# Changing a minibinder for a Butyrivibrio GNAT acetyltransferase

The binder covers a surface of helix and loops on a GNAT family acetyltransferase from Butyrivibrio, where aromatic and aliphatic side chains lie among polar and charged ones. All structures and binding outcomes here come from computation, and none is measured.

Target sequence: MDDNIQDVRPIQKHTFFNFNHYNYGEAFFGSYKGMRYRLARDPLANVIFIPVDQRGEAKLVATVWPEPYAYGQTDPSKMTSCEFEFSEDGFDQAVSWFNDQYEQRIDEWNSDHSVLD

Starting binder, 75 residues: SIESLLKEALSVPSENIIKYLEELFEEIKNVSEEDRKKVIEYLKKIYEKYREELRNDPEALMRLAEVIEEFLQNN

Predicted complex (target, then binder):
């Protein structure tokens, strides 16, 4: 029964609002059971005041890292990032990637983290 | 004037700003190229003010941005 549910992945797409949210100049932060994550436009900018065909090139950048520190306080060496097209398809791929990172590295997210270093 | 109505928006309570803008945008359907720069300038001021006032309500911030963006895309 549960295998037939459309949204069986740990982290659901609606958690990240929608693709258009990422035009508003805000990075989105969250966490899921020991995995912290960020999704944001790169470059990070509010572009809603610019016509769509003039906004220039951008990417969606997804980043994950283990707790306990926030994005700005975590050693960059503990971060894993991936770039996606700044589009609806790239947004879907980013959400899938977050789930892949959680599921493939679940022991890392669930372990007690040492403060050595 | 359009400028006056947008300037007045800076005094609207944050709970009412989205509805205020929706109603205003229904009344101004086509903005001249000359007026467009002024409109954008005031919409930036409106966004920055209410972004601060709504900083703890991300869904409201998202709706504010959507209302403004929809107007700019259609005008």
């Amino acid at each position: 029964m549960d295998d037939n549910i459309q949204d069986v992945r740990p982290i659901q797409k609606h958690t990240f609002f929608n693709f258009n949210h990422y035009n508003y100049g805000e990075a989105f932060f969250g966490s899921y059971k020991g995995m912290r994550y960020r999704l944001a436009r790169d470059p990070l900018a509010n572009v809603i005041f610019i016509p769509v065909d003039q906004r220039g090139e951008a990417k969606l950048v997804a980043t994950v890292w283990p707790e306990p520190y926030a994005y700005g306080q975590t050693d960059p060496s503990k971060m894993t990032s991936c770039e996606f097209e700044f589009s609806e398809d790239g947004f879907d791929q980013a959400v899938s990637w977050f789930n892949d990172q959680y599921e493939q590295r679940i022991d890392e997210w669930n372990s007690d983290h040492s403060v050595l270093d | 004037s359009i400028e006056s109505l947008l300037k007045e928006a800076l005094s609207v309570p944050s709970e009412n700003i989205i509805k205020y803008l929706e109603e205003l945008f229904e009344e101004i359907k086509n903005v001249s190229e000359e007026d467009r720069k002024k409109v954008i300038e005031y919409l930036k001021k409106i966004y920055e003010k209410y972004r601060e006032e709504l900083r703890n309500d991300p869904e409201a911030l998202m709706r504010l941005a959507e209302v403004i963006e929809e107007f700019l895309q259609n005008n």

The binder meets this surface with helices 3 and 4. Each candidate is made from, and compared with, the parent sequence, meaning the best design so far. All changes are on the binder.

## 1. Y47W

Y47W on the binder: predicted binding is sharply up against the parent sequence. The tyrosine, in helix 3, hydrogen-bonds to the backbone of target Y24 and lies against N46 and F49. Tryptophan gives up that bond and packs with target Y24, I48 and F49, so its broader ring probably suits this hydrophobic group better.

The pose also shifts. Binder R51 settles against target Y24, binder M62 moves from target F17 and Y24 to N20, and binder E66 leaves Y24. W47 is carried forward.

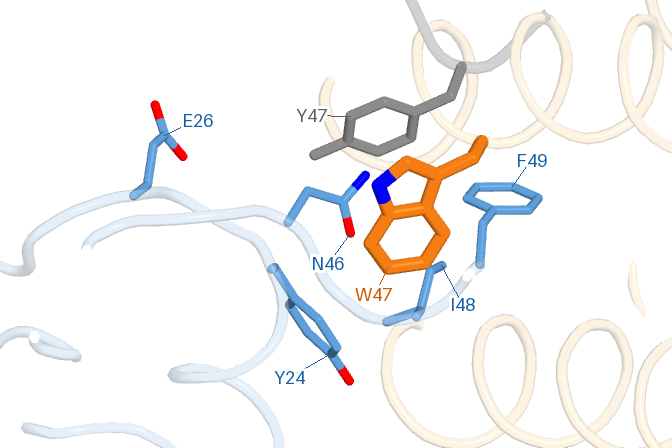
Y47W beside target Y24, I48 and F49, with the old side chain gray, the new one orange and target residues blue. In every panel, a dashed line is a polar contact in that particular model; the text follows the consensus of the predictions, so the two can differ.

## 2. I40L, W47Y, M62I, A65K

The affinity prediction for I40L, W47Y, M62I and A65K is a steep decline from the parent sequence. No reliable pose emerges, so the new contacts are unknown. Undoing the tryptophan may contribute, as may putting a long, charged lysine where A65 of helix 4 meets target Y24 and I48.

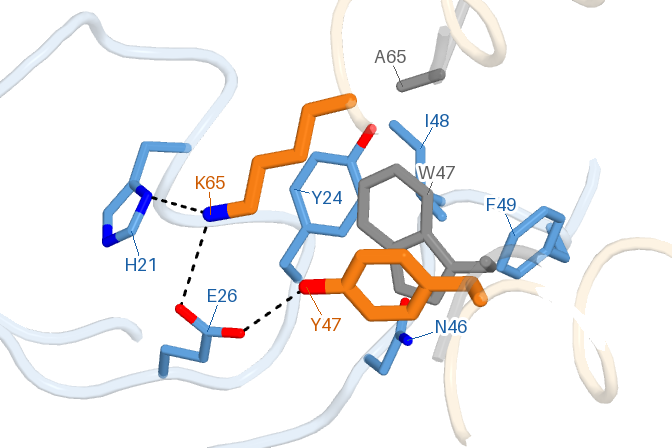
W47Y and A65K with target Y24, I48 and F49.

## 3. M62N

Following M62N, the complex is predicted to be much less stable. In helix 4, methionine rests against target N20, whereas asparagine hydrogen-bonds to N20 and touches N18. These reasonable-looking contacts do not explain the loss.

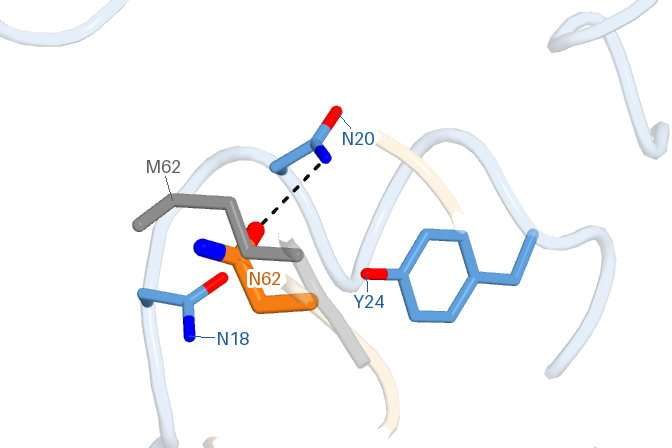
M62N with target N18, N20 and Y24.

## 4. P58K

For P58K, the computed binding verdict is strongly unfavorable. The proline in helix 4 lies against target F17, and the lysine variant cannot be placed with confidence. A compact, nonpolar ring may suit that aromatic neighbor better than a flexible, charged chain.

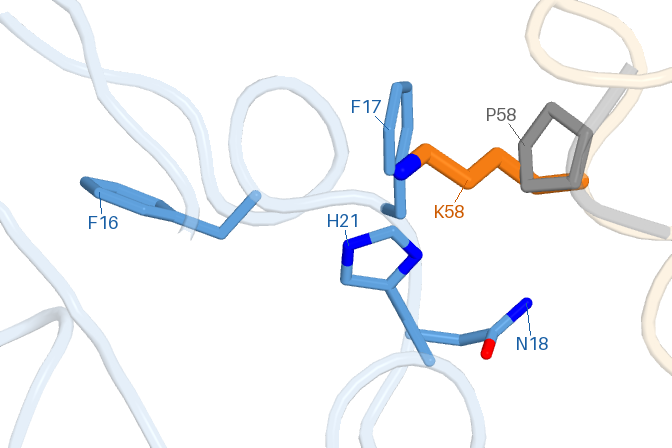
P58K laid onto the parent's pose, with target F16, F17, N18 and H21.

## 5. K44M, M62W, I68M, E69V

K44M, M62W, I68M and E69V are expected to make the binder far less potent than the parent sequence. In the parent, K44 and I68 contact target F49, M62 touches target N20, and E69 forms a salt bridge with target R55. Valine cannot keep that charge pair, but with no dependable pose the loss cannot be assigned to one change.

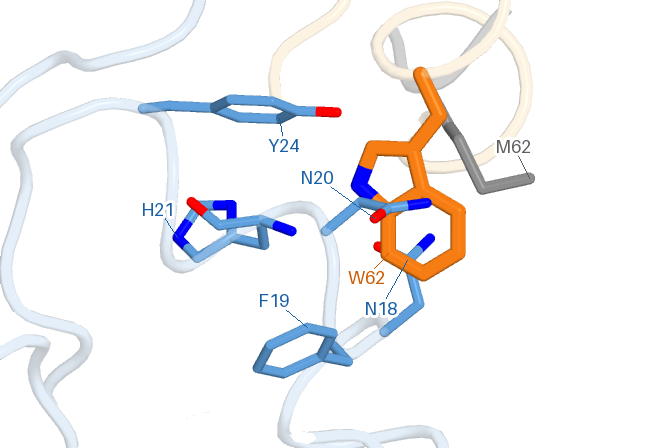
M62W laid onto the parent's pose, with target N18, N20 and Y24.

## 6. L72M

Relative to the parent sequence, L72M strengthens the modelled association. Both side chains reach from helix 4 to target F49, and binder I68 now also touches target I48. The unbranched, flexible methionine may let these hydrophobic groups fit together more closely. M72 is carried forward with W47.

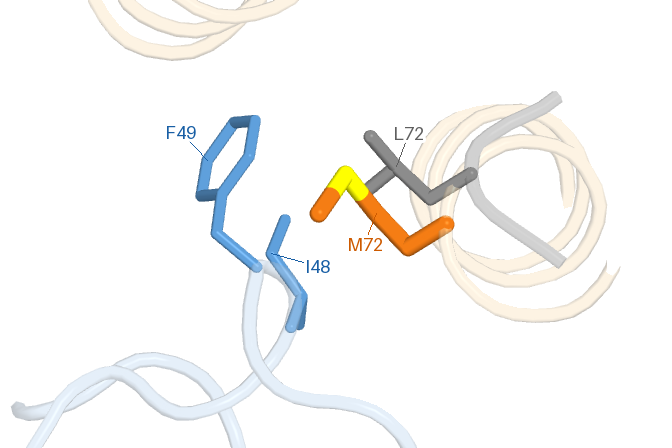
L72M with target I48 and F49.

## 7. R51L, P58V, A65L, M72T

R51L, P58V, A65L and M72T on the binder: predicted binding is far down, and the pose is uncertain. The parent's R51, in helix 3, forms a salt bridge with target E26 and a hydrogen bond to the backbone of Y24. Leucine can make neither. The other changes alter side chains facing target F17, Y24, I48 and F49, so the cost may be shared.

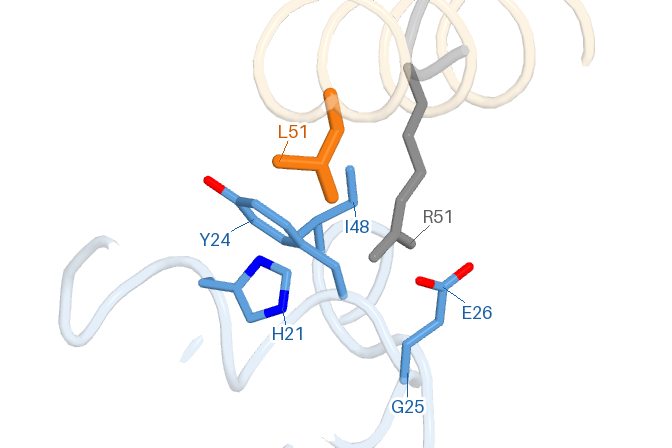
R51L laid onto the parent's pose, with target Y24, G25 and E26.

## 8. R51G, L61A, E69A, M72R

Predicted affinity with R51G, L61A, E69A and M72R falls well below that of the parent sequence. The changes remove the salt-bridge partners of target E26 and R55, shorten a leucine resting on target Y24, and put a charge at a position facing target F49. Any of these could matter, and no trustworthy pose is found.

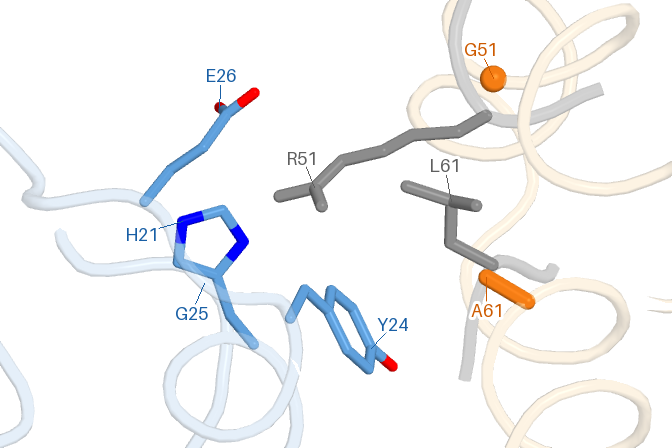
R51G and L61A laid onto the parent's pose, with target H21, Y24 and E26.

## 9. K44E, A65F, E69A, M72L

Following K44E, A65F, E69A and M72L, the modelled complex is far less stable and its geometry is unresolved. Phenylalanine may be too large for the place A65 occupies against target Y24 and I48. The candidate also gives up the salt bridge to target R55 and alters side chains resting on F49.

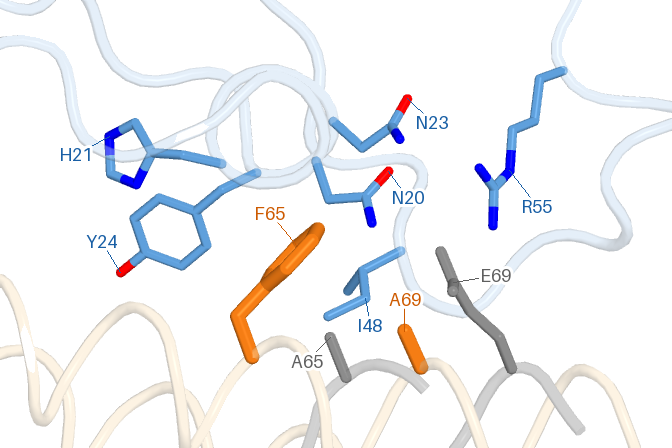
A65F and E69A with target N20, Y24, I48 and R55.

## 10. M62N

For M62N, now on the parent sequence carrying M72, the predicted verdict is unfavorable. Asparagine again replaces packing against target N20 with a hydrogen bond. A polar group must shed water to form such a bond, so the exchange need not be a gain, but the contacts do not settle the cause.

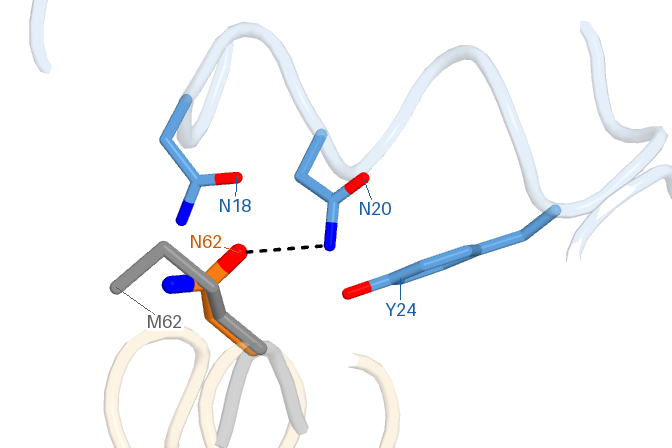
M62N beside target N18, N20 and Y24.

## 11. L43K, E59L, A65S, E69A

L43K, E59L, A65S and E69A are predicted to leave the binder much less potent. In the parent, L43 lies on target F49 and A65 on target Y24 and I48, while E59 only grazes target N18. Added polarity at the hydrophobic contacts and loss of the salt bridge to target R55 are plausible causes, with no firm pose to check them against.

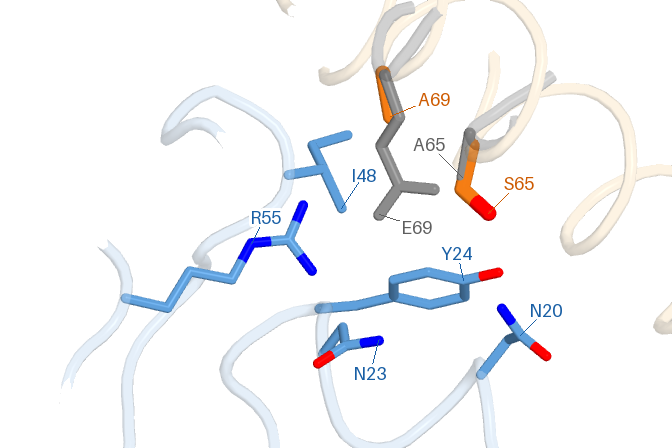
E69A and A65S laid onto the parent's pose, with target Y24, I48 and R55.

## 12. W47Y, E69K, M72L, Q73R

Relative to the parent sequence, W47Y, E69K, M72L and Q73R greatly weaken the computed association, leaving the binder's placement in doubt. Both earlier gains are undone, and lysine at 69 might repel target R55. The replaced Q73 only brushes target P51 and V52.

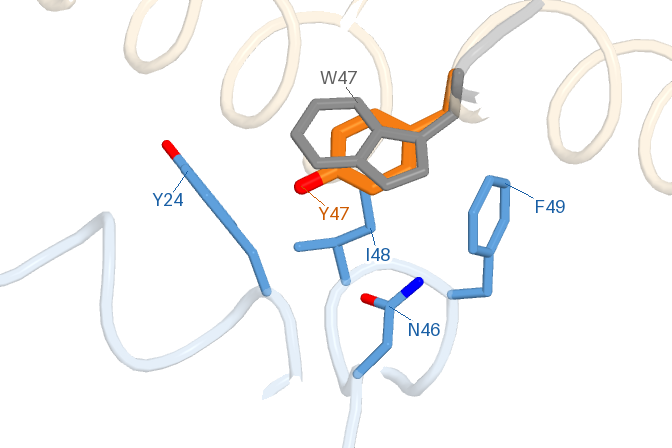
W47Y laid onto the parent's pose, with target Y24, N46, I48 and F49.

## 13. A65L

A65L on the binder: predicted binding drops steeply, with no convincing pose. Alanine sits against target Y24 and I48. Because leucine is also nonpolar and is the only change, the likely problem is size: a larger side chain may hold helix 4 away from the surface.

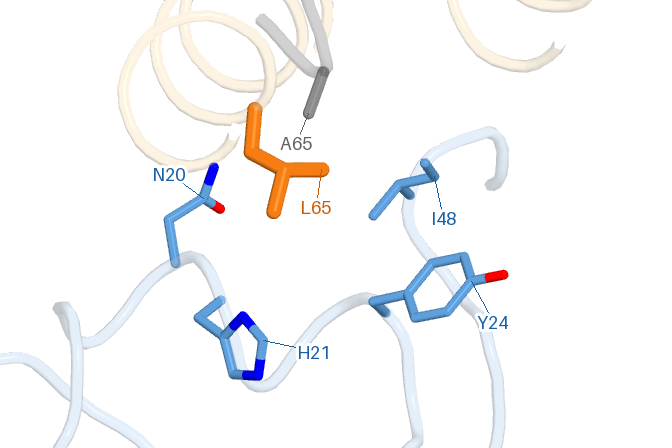
A65L with target N20, H21, Y24 and I48.

## 14. L43R, W47Y, E48M, R51K

The affinity prediction for L43R, W47Y, E48M and R51K, all in helix 3, is a large decline. Binder E48 has no lasting target contact, but L43 and W47 both meet target F49. Lysine keeps the charge of binder R51, yet may not reproduce its bonds to target Y24 and E26. The pose is unreliable, and the effects cannot be separated.

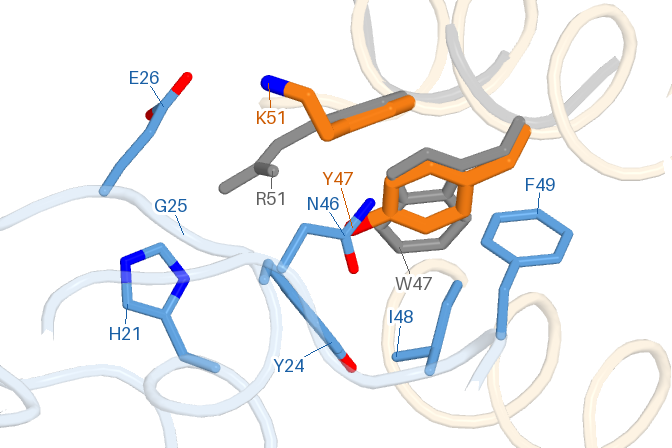
W47Y and R51K laid onto the parent's pose, with target Y24, E26, I48 and F49.

## 15. K44Y, E48T, M62A, I68W

Following K44Y, E48T, M62A and I68W, the complex is expected to be much less stable. Bulky rings replace K44, which lies on target F49, and I68, which lies on target I48 and F49. Alanine also shortens the side chain facing target N20. Crowding is possible, though the candidate has no clear pose to show it.

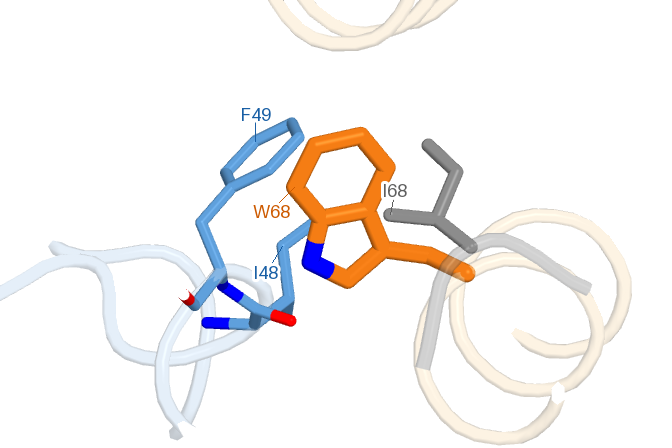
I68W laid onto the parent's pose, with target I48 and F49.

## 16. Q73M

For Q73M, the computed verdict is strongly unfavorable. Near the end of helix 4, glutamine makes only glancing contact with target P51 and V52, and methionine makes none that persists. So small a difference does not explain so large a loss.

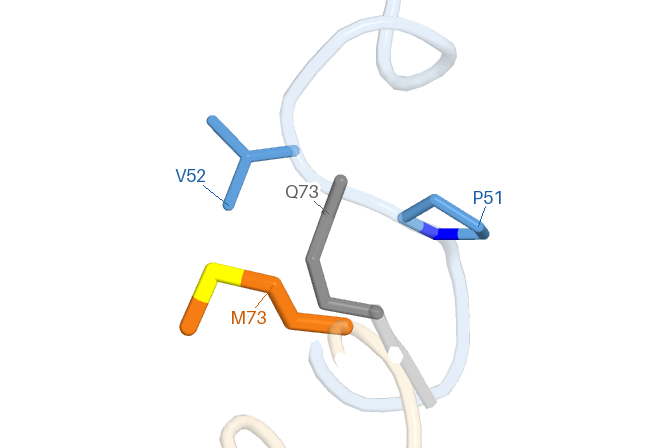
Q73M with target P51 and V52.

## 17. N16E, Y42E, M62N, Q73D

N16E, Y42E, M62N and Q73D are predicted to make the binder more potent than the parent sequence. Where glutamine hardly reached the target, D73 packs against target V52 and hydrogen-bonds to its backbone. N62 trades methionine's packing on target N20 for a hydrogen bond and touches N18. Binder positions 16, in a loop, and 42, in helix 3, have no steady contact before or after.

Elsewhere, binder E69 gains a hydrogen bond to target N20, binder R51 loses packing on target E26 while keeping the salt bridge, and binder A65 loses target I48. Since M62N alone fared worse, D73 is a plausible source of the gain, but no candidate isolates Q73D. All four changes are carried forward.

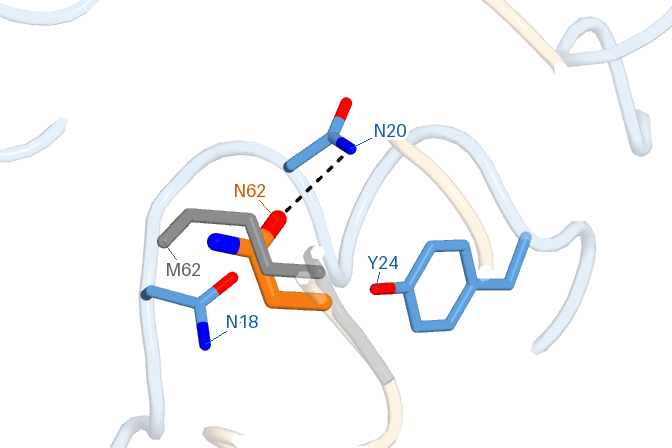
M62N alongside target N18, N20 and Y24.

## 18. D73R

Relative to the parent sequence, D73R weakens the predicted association. Arginine loses both the hydrogen bond and the packing with target V52, although binder R51 regains packing on target E26. Aspartate can accept a hydrogen bond from a backbone amide and an arginine side chain cannot, which may explain the preference. D73 stays.

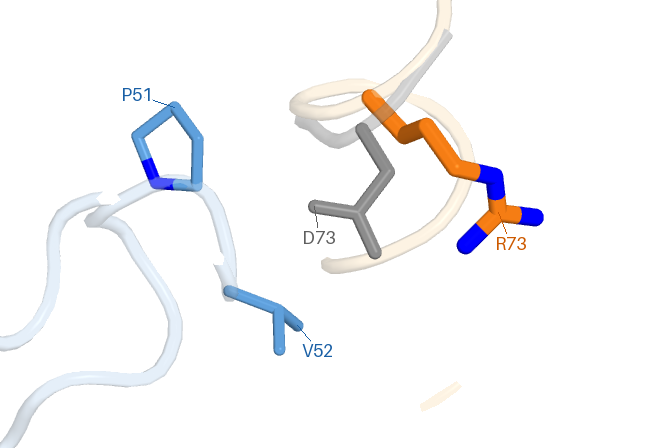
D73R with target P51 and V52.

## The best design

Candidate 17 is the best overall and is predicted to bind far better than the start, with a confidently modelled interface. It carries N16E, Y42E, Y47W, M62N, L72M and Q73D.

Final binder: SIESLLKEALSVPSEEIIKYLEELFEEIKNVSEEDRKKVIEELKKIWEKYREELRNDPEALNRLAEVIEEFMDNN

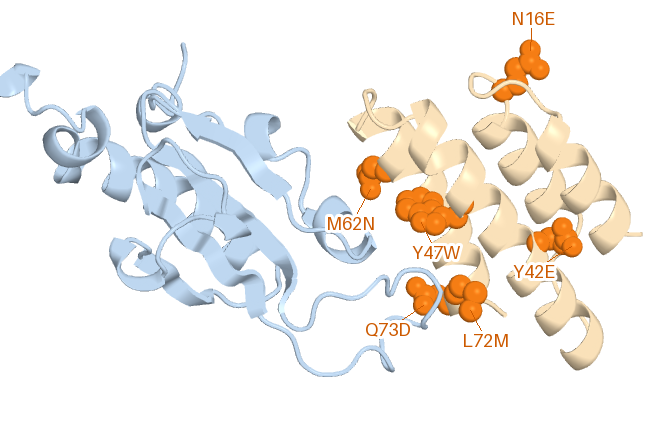
The whole final complex, with the target pale blue, the binder pale orange and side chains that differ from the start as orange spheres.

## What this target wants from a binder

The predictions favor hydrophobic cover over target Y24, I48 and F49. Tryptophan at binder position 47 and methionine at 72 each help as single changes, and L43, K44, L61 and I68 complete the packing. Single changes also support keeping a small alanine at 65, against target Y24, and proline at 58, against target F17.

Around this core, the favored design has matched polar partners: binder R51 with target E26 and the Y24 backbone, binder E69 with target R55 and N20, and binder D73 with the backbone of target V52. R51 and E69 are only ever replaced alongside other residues, so their importance is inferred. Binder N62 bonds to target N20 but is favored only in combination.

The predictions argue against bulk at binder position 65, lysine at 58, methionine or arginine at 73, and M62N alone. More tentatively, they disfavor removing the salt bridges or putting charged residues at 43 and 72, which face target F49.